# Side-chain edits in a helical minibinder of IF-3

Translation initiation factor IF-3 is a bacterial protein that acts on the small ribosomal subunit at the start of protein synthesis. The site studied here combined a short β-sheet, its loops and neighbouring helices, and was approached by a three-helix minibinder of 75 residues.

Target sequence: MLSEVNKISKNFAINQEIREKEVRLISSTGEQLGVVSGRDAQRMADEAELDLVMISPNAKPPVCKIMDYGKFIYEQSKKEKEAKKKQKVISVKEIRVSPTIEKHDLEIKAKNAKKFLEAGDKVKITVRFRGREAEHSHVGVKILDSFLAQLEEVCSVEKPAKLEGRNMIMILAPKKA

Starting binder sequence: DEEEEEEQYIFMIYFFTDIILQSIPSGKAEENIEFLIEILAEDIDDKDKFEEVKELFLEILKEELEEKEEEEEEQ

A model of the two together, with the target as the first chain:
């Protein structure tokens, strides 16, 4: 019997799954305990009759918390519906174009952006200038205007085109119903 | 894939808000908010994604804090 809990918790190592030599540890009461050995972290969790849970695996060192994992997952599963209503705004897909992009290639990129926008994702469009091309940034504006014209029915402009260094960046958000 | 990544960020936010709520009695809530935002910045390389997750974290935290205050007033 496979449970949705196993699928959801797949990316969060617990207890013996945590094999890092060092972790940044947070106590069961939310106190920062600093960097400790993974072995000491597990011992502290065992002494408290709780779990060691890796809550931020990509931090360096990874962050772990001592907690009752089963209780946490149960309680959070009841709140999942509310968080999912909001999660669609946290995905941003980047599409990069050159200032010399041909019309057909731009149409292909726009078709991909439309697909992302219809799926509820934001789209970050970047026109990348090389060398002295950045001195003629109006070319990037024309490209982004043409790109946006193909997407008007599925998006709104969240951040208008702005030159940031050698990149001209525009961010599009899905249209709200 | 991207749906699994979004679910991971949502659960990370739930871990974070739980930590903050636990920190209120000790007076360390603001310290832990700052710390957890730094952890998000380390965990998430994309600046735009980081800002969106940070905004969502703070929004969910605000709602949970308001719910806790409302419960206490009704008692």
């Amino acid at each position: 019997m496979l449970s949705e809990v196993n699928k959801i918790s797949k990316n969060f190592a617990i207890n013996q799954e945590i094999r890092e030599k060092e972790v940044r540890l947070i106590s069961s009461t939310g106190e920062q305990l600093g960097v400790v050995s993974g072995r000491d972290a597990q011992r502290m969790a065992d002494e408290a009759e709780l779990d060691l849970v890796m809550i931020s695996p990509n931090a360096k060192p990874p962050v772990c918390k001592i907690m009752d994992y089963g209780k946490f997952i149960y309680e959070q599963s009841k709140k999942e519906k509310e968080a999912k209503k909001k999660q669609k705004v946290i995905s941003v897909k980047e599409i990069r174009v050159s200032p010399t992009i041909e019309k057909h290639d731009l149409e292909i990129k726009a078709k991909n952006a439309k697909k992302f926008l219809e799926a509820g994702d934001k789209v970050k469009i970047t026109v990348r200038f090389r060398g002295r091309e950045a001195e003629h940034s109006h070319v990037g504006v024309k490209i982004l205007d043409s790109f946006l014209a193909q997407l008007e029915e599925v998006c709104s402009v969240e951040k208008p085109a702005k030159l940031e260094g050698r990149n001209m960046i525009m961010i599009l958000a899905p249209k709200k119903a | 894939d991207e749906e699994e990544e979004e679910e991971q960020y949502i659960f990370m936010i739930y871990f974070f808000t739980d930590i903050i709520l636990q920190s209120i009695p000790s007076g360390k809530a603001e310290e832990n908010i700052e710390f957890l935002i730094e952890i998000l910045a380390e965990d998430i390389d994309d600046k735009d994604k980081f800002e969106e997750v940070k905004e969502l974290f703070l929004e969910i935290l605000k709602e949970e804090l308001e719910e806790k205050e409302e419960e206490e007033e009704e008692q």

In the starting model, the binder's first helix lay across target residues including Phe12, Ile55 and Phe72. Its second helix covered Arg24, Ile26 and the loop around Asn58, and its third reached Lys79 and Ile90.

All structures and outcomes were computed, and no affinity was measured. Each mutant was made from, and compared with, the best design available at that point, termed the parent sequence.

## 1. E64W

Glu64, in the binder's third helix, formed a salt bridge with target Lys79. Replacing it with tryptophan left the predicted affinity about the same, and the parent sequence was retained. Trp64 only grazed target Gln76 and Lys79. The salt bridge therefore appeared dispensable, perhaps because exposed charge pairs gain little over their interactions with water.

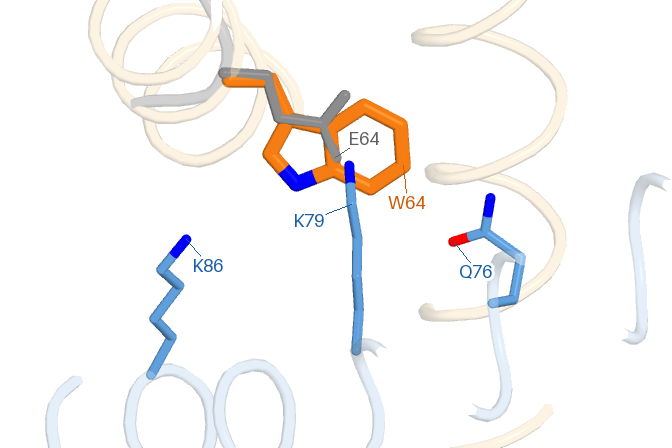
E64W near target Gln76, Lys79 and Lys86, with the old binder superposed on the new pose and, as in every close-up, the old side chain gray, the new one orange and target residues blue. In every panel, a dashed line is a polar contact in that particular model; the description keeps to bonds found in a majority of the models.

## 2. F15W

Phe15, in the binder's first helix, sat among target Phe12, Val53, Ile55, Met67, Tyr69 and Phe72. The tryptophan mutant was flagged by a large fall in predicted affinity and was discarded. Trp15 kept most of these neighbours but lost Phe12. The larger indole ring probably fitted this hydrophobic patch poorly, although the modest change in contacts did not explain the size of the penalty.

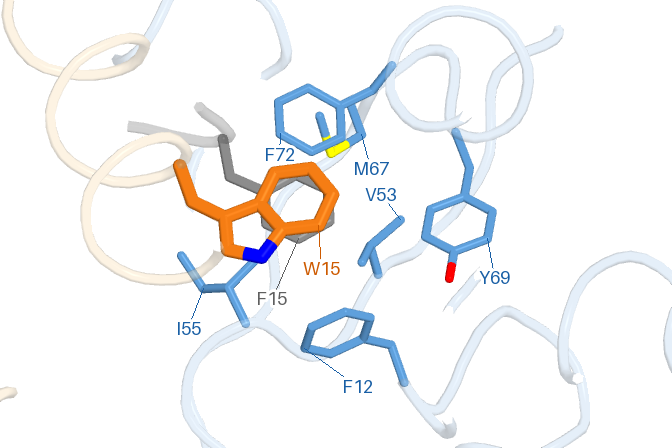
F15W among target Phe12, Val53, Ile55, Met67, Tyr69 and Phe72.

## 3. E52Q

Glu52, in the binder's third helix, had no persistent contact with the target. The glutamine mutant was predicted to bind about as strongly as the parent sequence, which remained in place. Gln52 touched target Val92, while binder Glu6 and Ile60 gained contacts with target Gln87 and Lys86, respectively. These additions at the margin of the site apparently contributed little.

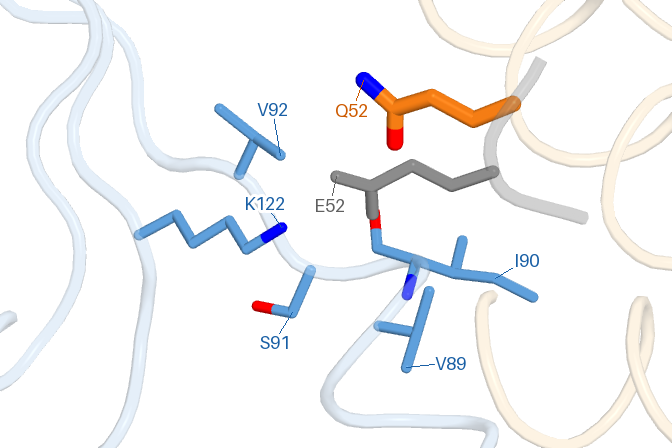
E52Q beside target Val89, Ile90, Ser91 and Val92.

## 4. F15Y and K28Y

Tyrosine replaced both binder Phe15, on the hydrophobic patch, and Lys28, a second-helix residue with no regular target partner. With these edits, the binder was expected to bind less tightly, and neither was kept.

The pose shifted. Tyr15 hydrogen-bonded to the backbone of target Ile55 and, through its own backbone, to Gln76, but left Val53, Met67 and Tyr69. Tyr28 lay against target Gly30 and Glu31. Binder Phe16 lost target Ile55, and binder Ile19 moved from target Ile26 to Ile55. The new hydrogen bonds may not have repaid the disturbed nonpolar packing, though the effects of the two edits could not be separated.

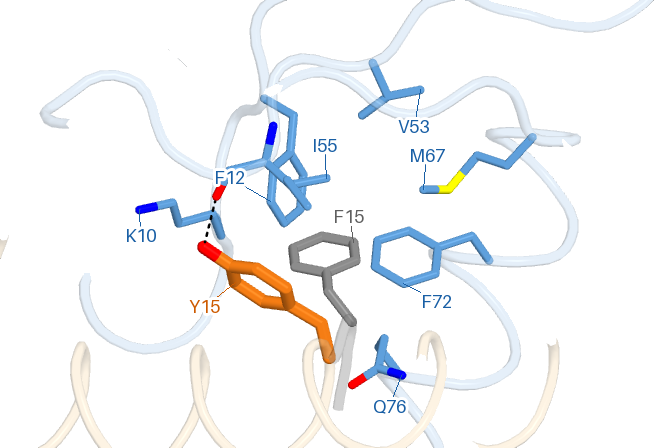
F15Y with target residues including Phe12, Ile55, Phe72 and Gln76.

## 5. F35M and L56F

Phe35, in the binder's second helix, rested on target Arg24, Ile26 and Gln32, and Leu56, in the third, touched Ile90. With methionine and phenylalanine in their respective places, the modelled hold on the target was weaker, and the mutant was set aside.

Met35 kept the same partners, and Phe56 added target Val89. Binder Asp46 and Asp48 also formed salt bridges with target Lys124 and Lys159, respectively. The contacts thus gave no obvious cause. A flexible methionine may have covered the sheet less well than a flat ring, but L56F could equally have been responsible.

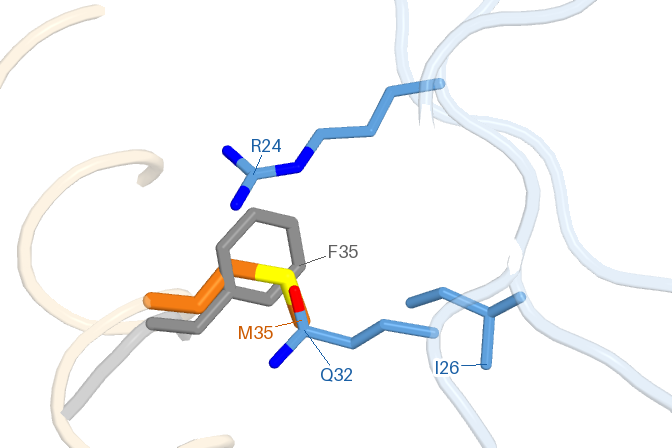
F35M against target Arg24, Ile26 and Gln32.

## 6. E2K and I19Y

Both edits lay in the binder's first helix, where Glu2 had no lasting target contact and Ile19 nestled against target Ile26 and Lys65. Together they lowered the predicted affinity and were not carried forward.

Lys2 likewise found no partner. Tyr19 kept the old contacts and hydrogen-bonded to the backbone of target Gly30, but binder Phe15, Phe16 and Gln22 lost target Val53, Ile55 and Thr29, respectively. The bulky ring plausibly displaced its neighbours, although a contribution from the charge reversal was not excluded.

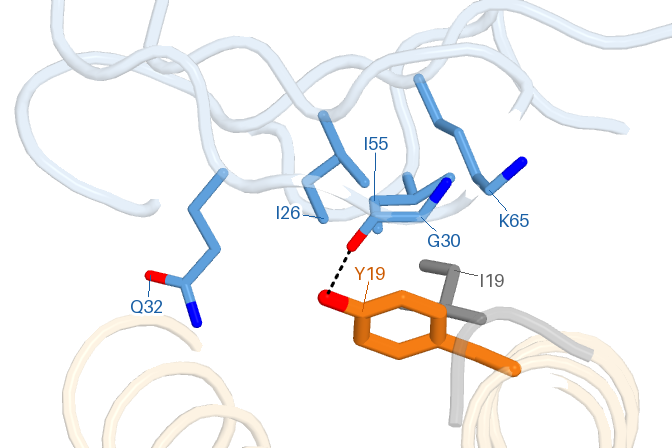
I19Y near target Ile26, Gly30, Gln32, Ile55 and Lys65.

## 7. E31V and N32S

In the binder's second helix, Glu31 brushed target Gln32, while Asn32 hydrogen-bonded to Gln32 and to the backbone of Gly30. The double mutant registered a steep drop in predicted binding and was rejected. It could not be placed reliably on the target, so no new contacts could be read. Serine may have been too short to reproduce the asparagine's hydrogen bonds, and valine, a poor helix former, may have added to the cost.

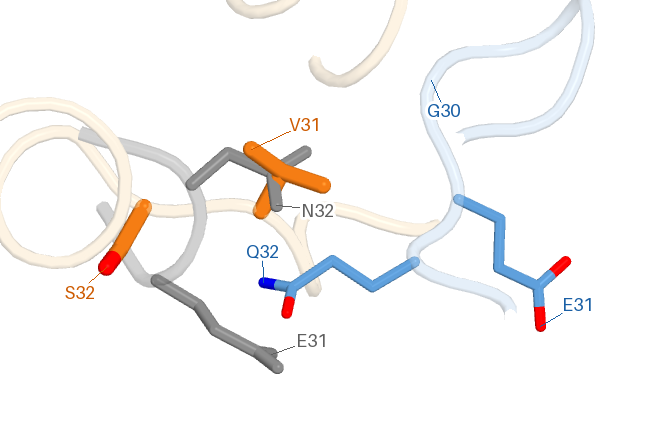
E31V and N32S near target Gly30, Glu31 and Gln32, with the mutant superposed on the parent pose.

## 8. K28H and K49R

Neither Lys28, in the binder's second helix, nor Lys49, in its third, touched the target consistently. The mutant was predicted to bind less strongly than the parent sequence and was dropped.

Arg49 stayed clear of the target, whereas His28 met target Gly30 and Glu31. As in mutant 4, binder Ser26 gained a hydrogen bond to the backbone of target Thr29, while binder Phe16 lost Ile55 and Ile19 lost Ile26. This recurrence suggested that a ring at position 28 drew the binder toward the loop at the expense of first-helix packing.

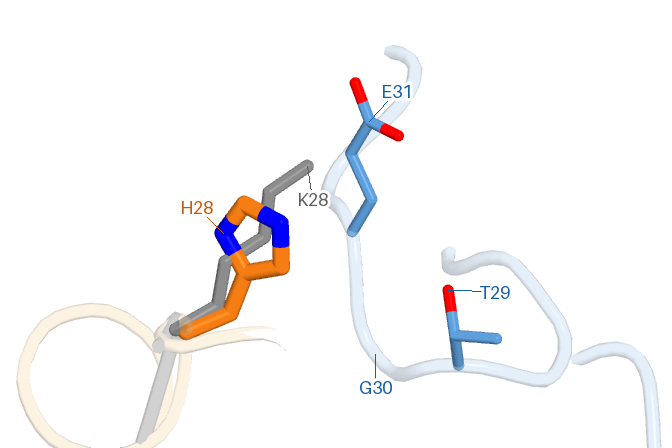
K28H beside target Thr29, Gly30 and Glu31, with the old binder superposed on the new pose.

## 9. N32H and I39V

Binder Asn32 hydrogen-bonded to target Gly30 and Gln32, and Ile39, further along the same helix, contacted Arg24, Ala59 and Val63. With histidine and valine at these positions, the binder was expected to bind far less tightly, and the parent sequence stood.

No dependable pose emerged. Both mutants lacking Asn32 had now behaved this way, which pointed to a need for its amide geometry, although each carried a second edit.

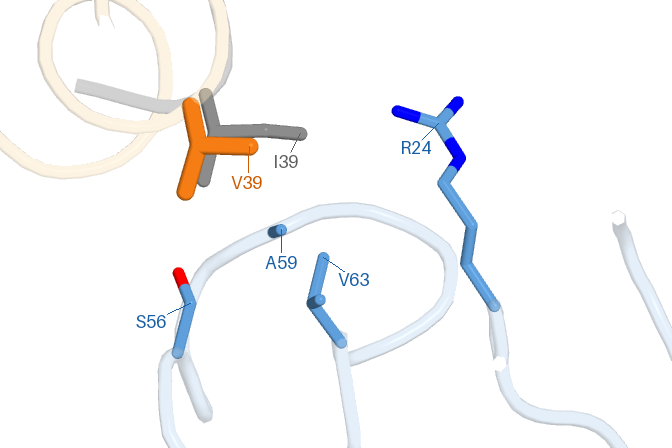
I39V with target Arg24, Ser56, Ala59 and Val63.

## 10. E7A and E73A

Glu7, in the binder's first helix, lay close to the similarly charged target Glu80, while Glu73, in the third, had no regular target contact. With both changed to alanine, the computed hold on the target was stronger, and this mutant became the parent sequence.

Ala7 touched target Ile8, and Ala73 remained without a partner. Binder Phe11 gained target Ser9, while binder Gln22 lost Thr29. Relief of charge repulsion at position 7 was the likeliest explanation, but neither edit was tested alone.

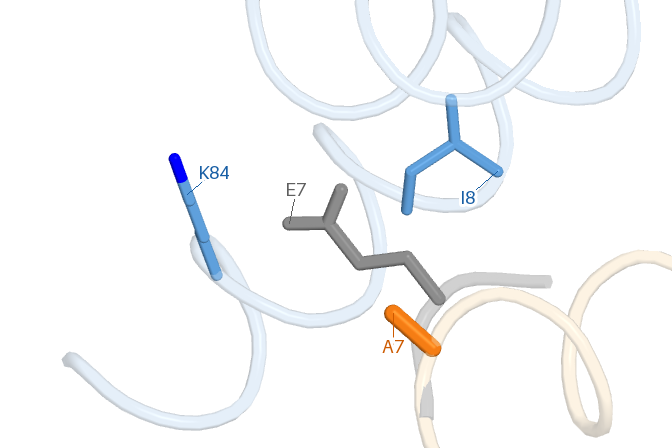
E7A near target Ile8 and Lys84.

## 11. Q22R and I39L

In the new parent sequence, Gln22 of the first helix hydrogen-bonded to target Lys65, and Ile39 touched Val63. Introducing arginine and leucine reduced the predicted affinity, so the edits were abandoned.

Leu39 still met Val63. Arg22 reached target Thr29 but put a positive charge beside Lys65, which now formed a salt bridge with binder Asp18. Binder Met12, Phe16 and Phe35 lost target Ser56, Ile55 and Ile26, respectively. Exchanging a hydrogen-bond acceptor for a repelling charge probably hurt, though the leucine may have shared the blame.

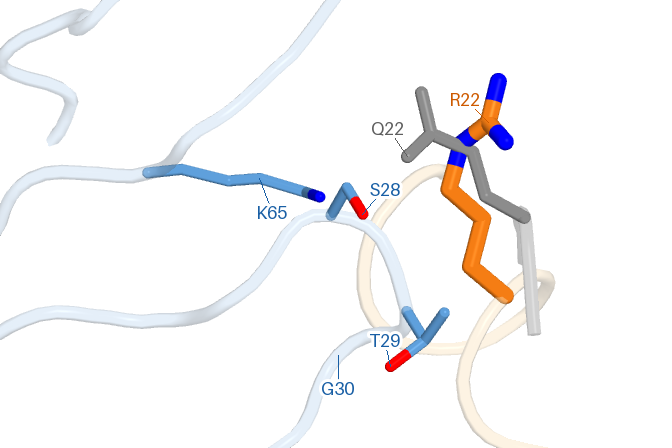
Q22R near target Ser28, Thr29, Gly30 and Lys65.

## 12. Q22G and E67D

This mutant shortened both binder Gln22, the partner of target Lys65, and third-helix Glu67, which formed a salt bridge with target Lys86. A decline in modelled affinity marked the pair, and it was not adopted.

Gly22 made only glancing contact with target Thr29, and Asp67 no longer held any target residue. Both side chains presumably fell short of their lysines, and glycine may also have loosened the helix.

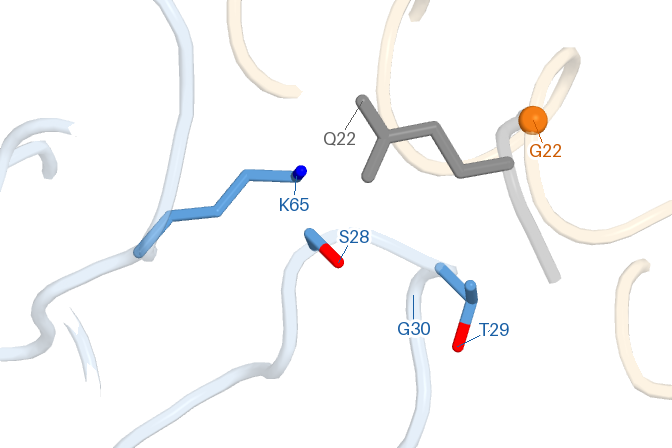
Q22G near target Ser28, Thr29, Gly30 and Lys65.

## 13. E42P

Glu42, in the binder's second helix, lay against target Ala59 and hydrogen-bonded to the backbone of Lys60. The proline mutant was predicted to bind far less strongly than the parent sequence and was discarded.

It yielded no trustworthy pose. Proline lacks both the carboxylate and the backbone amide hydrogen that a helix needs. It may therefore have removed the hydrogen bond and also distorted the segment presenting binder Asp43 to target Ser56 and Asn58.

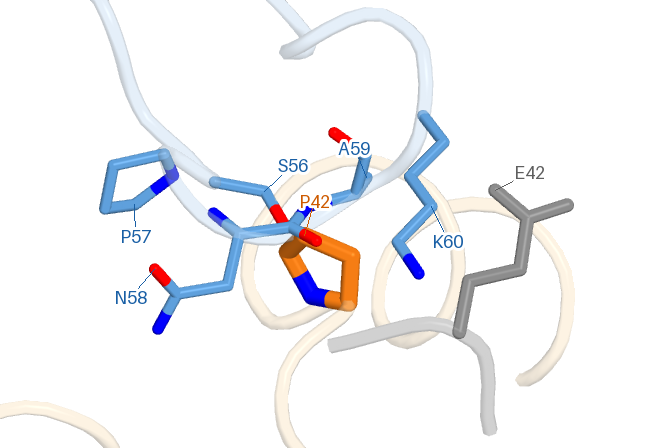
E42P beside the target segment from Ser56 to Lys60, with the mutant superposed on the parent pose.

## 14. Q22S

Here binder Gln22, hydrogen-bonded to target Lys65, was edited alone. With serine in its place, the binder was expected to bind less tightly, and glutamine was retained.

Ser22 merely skimmed target Ser28, Thr29, Gly30 and Lys65, and binder Glu42 lost its packing against Ala59. Together with the arginine and glycine mutants, this suggested that position 22 needed a hydrogen-bond acceptor long enough to reach the lysine.

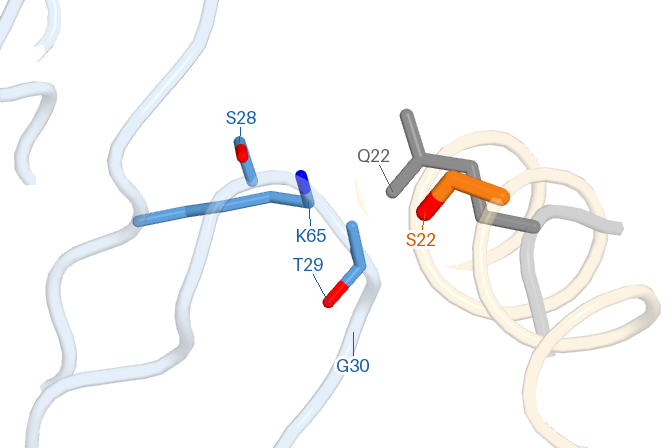
Q22S near target Ser28, Thr29, Gly30 and Lys65.

## 15. Q8R and I39V

Gln8, in the binder's first helix, touched target Asn11, and Ile39 contacted Val63. In the arginine and valine mutant, the predicted hold was stronger, and it became the parent sequence.

Arg8 lay against target Phe12, and Val39 kept Val63. Binder Tyr14 and Leu56 gained target Phe72 and Ile90, respectively, while binder Ala7 lost Ile8 and Phe11 lost Ser9 and Phe72. Arginine can pair favourably with an aromatic ring, but the credit could not be assigned to either edit. The tolerance of valine here further implicated N32H in mutant 9, albeit in a different background.

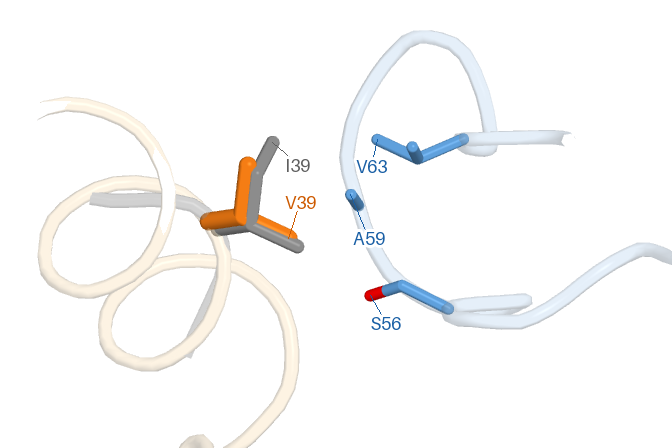
I39V near target Ser56, Ala59 and Val63, with the old binder superposed on the new pose.

## 16. F15A

Binder Phe15 now contacted target Phe12, Val53, Ile55, Met67 and Phe72. Trimming it to alanine raised the predicted affinity, and the edit was kept.

Ala15 touched only Ile55 and Phe72, and binder Arg8 lost target Phe12, so the contacts alone did not explain the gain. One reading, consistent with the earlier tryptophan and tyrosine mutants, was that large rings crowded this position and a methyl group let the helix settle more comfortably.

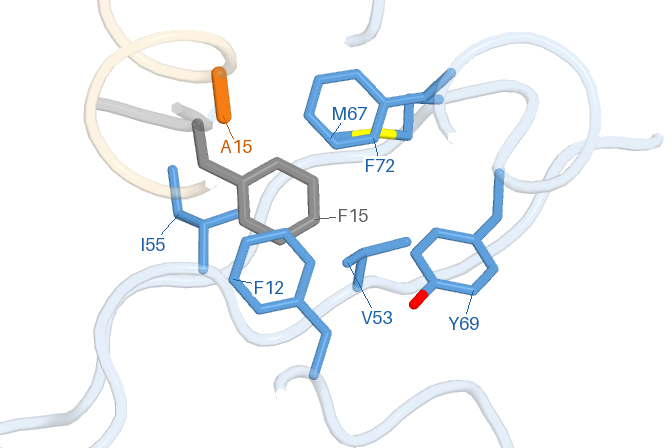
F15A among target Phe12, Val53, Ile55, Met67, Tyr69 and Phe72.

## The final design and what IF-3 wants from a binder

The best design overall carried E7A, Q8R, F15A, I39V and E73A. It had a confidently modelled interface and was predicted to bind far better than the starting design.

Final binder sequence: DEEEEEARYIFMIYAFTDIILQSIPSGKAEENIEFLIEVLAEDIDDKDKFEEVKELFLEILKEELEEKEEEEAEQ

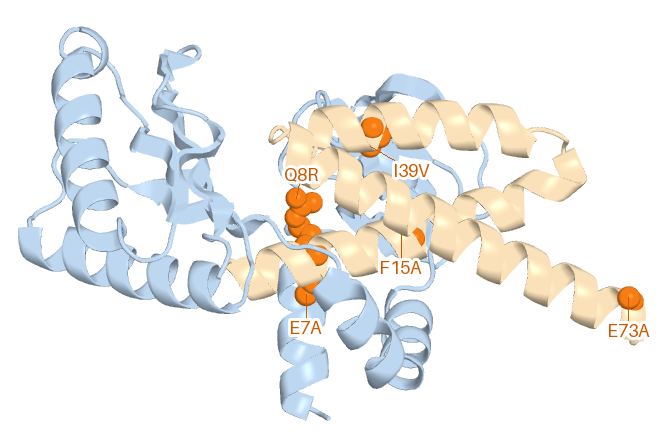
The final complex, with the target pale blue, the binder pale orange and the side chains that differ from the start shown as orange spheres.

The predictions favoured a nonpolar face on the binder's first helix, with Phe11 on target Ile8 and Phe12, Tyr14 on Phe72, Phe16 on Ile55, and Ile19 on Ile26. Within that face, position 15 did best with a small side chain. Alanine was favoured over glutamate at positions 7 and 73, and Arg8, which finally lay against target Asn11 and Pro57, was favoured together with Val39, though each pair was judged only jointly. On the second helix, the preferred design placed aromatic Phe35 on target Arg24 and Ile26, and compact Val39 on Val63.

Around this packing, the models favoured polar side chains of the proper reach: binder Gln22 for target Lys65, Asn32 for Gly30 and Gln32, and Glu42 for the Lys60 backbone. Binder Asp43 also kept its hydrogen bonds to target Ser56 and Asn58, but was never edited. The third helix met target Lys79 and Lys86 through glutamates, and tolerated edits at positions 52 and 64.

The predictions argued against like charges near target Glu80 or Lys65, proline at position 42 and larger rings at position 15. Less certainly, they also disfavoured replacing Asn32 or placing rings at positions 19 and 28. Added contacts were not in themselves an advantage, and often came at the expense of packing elsewhere.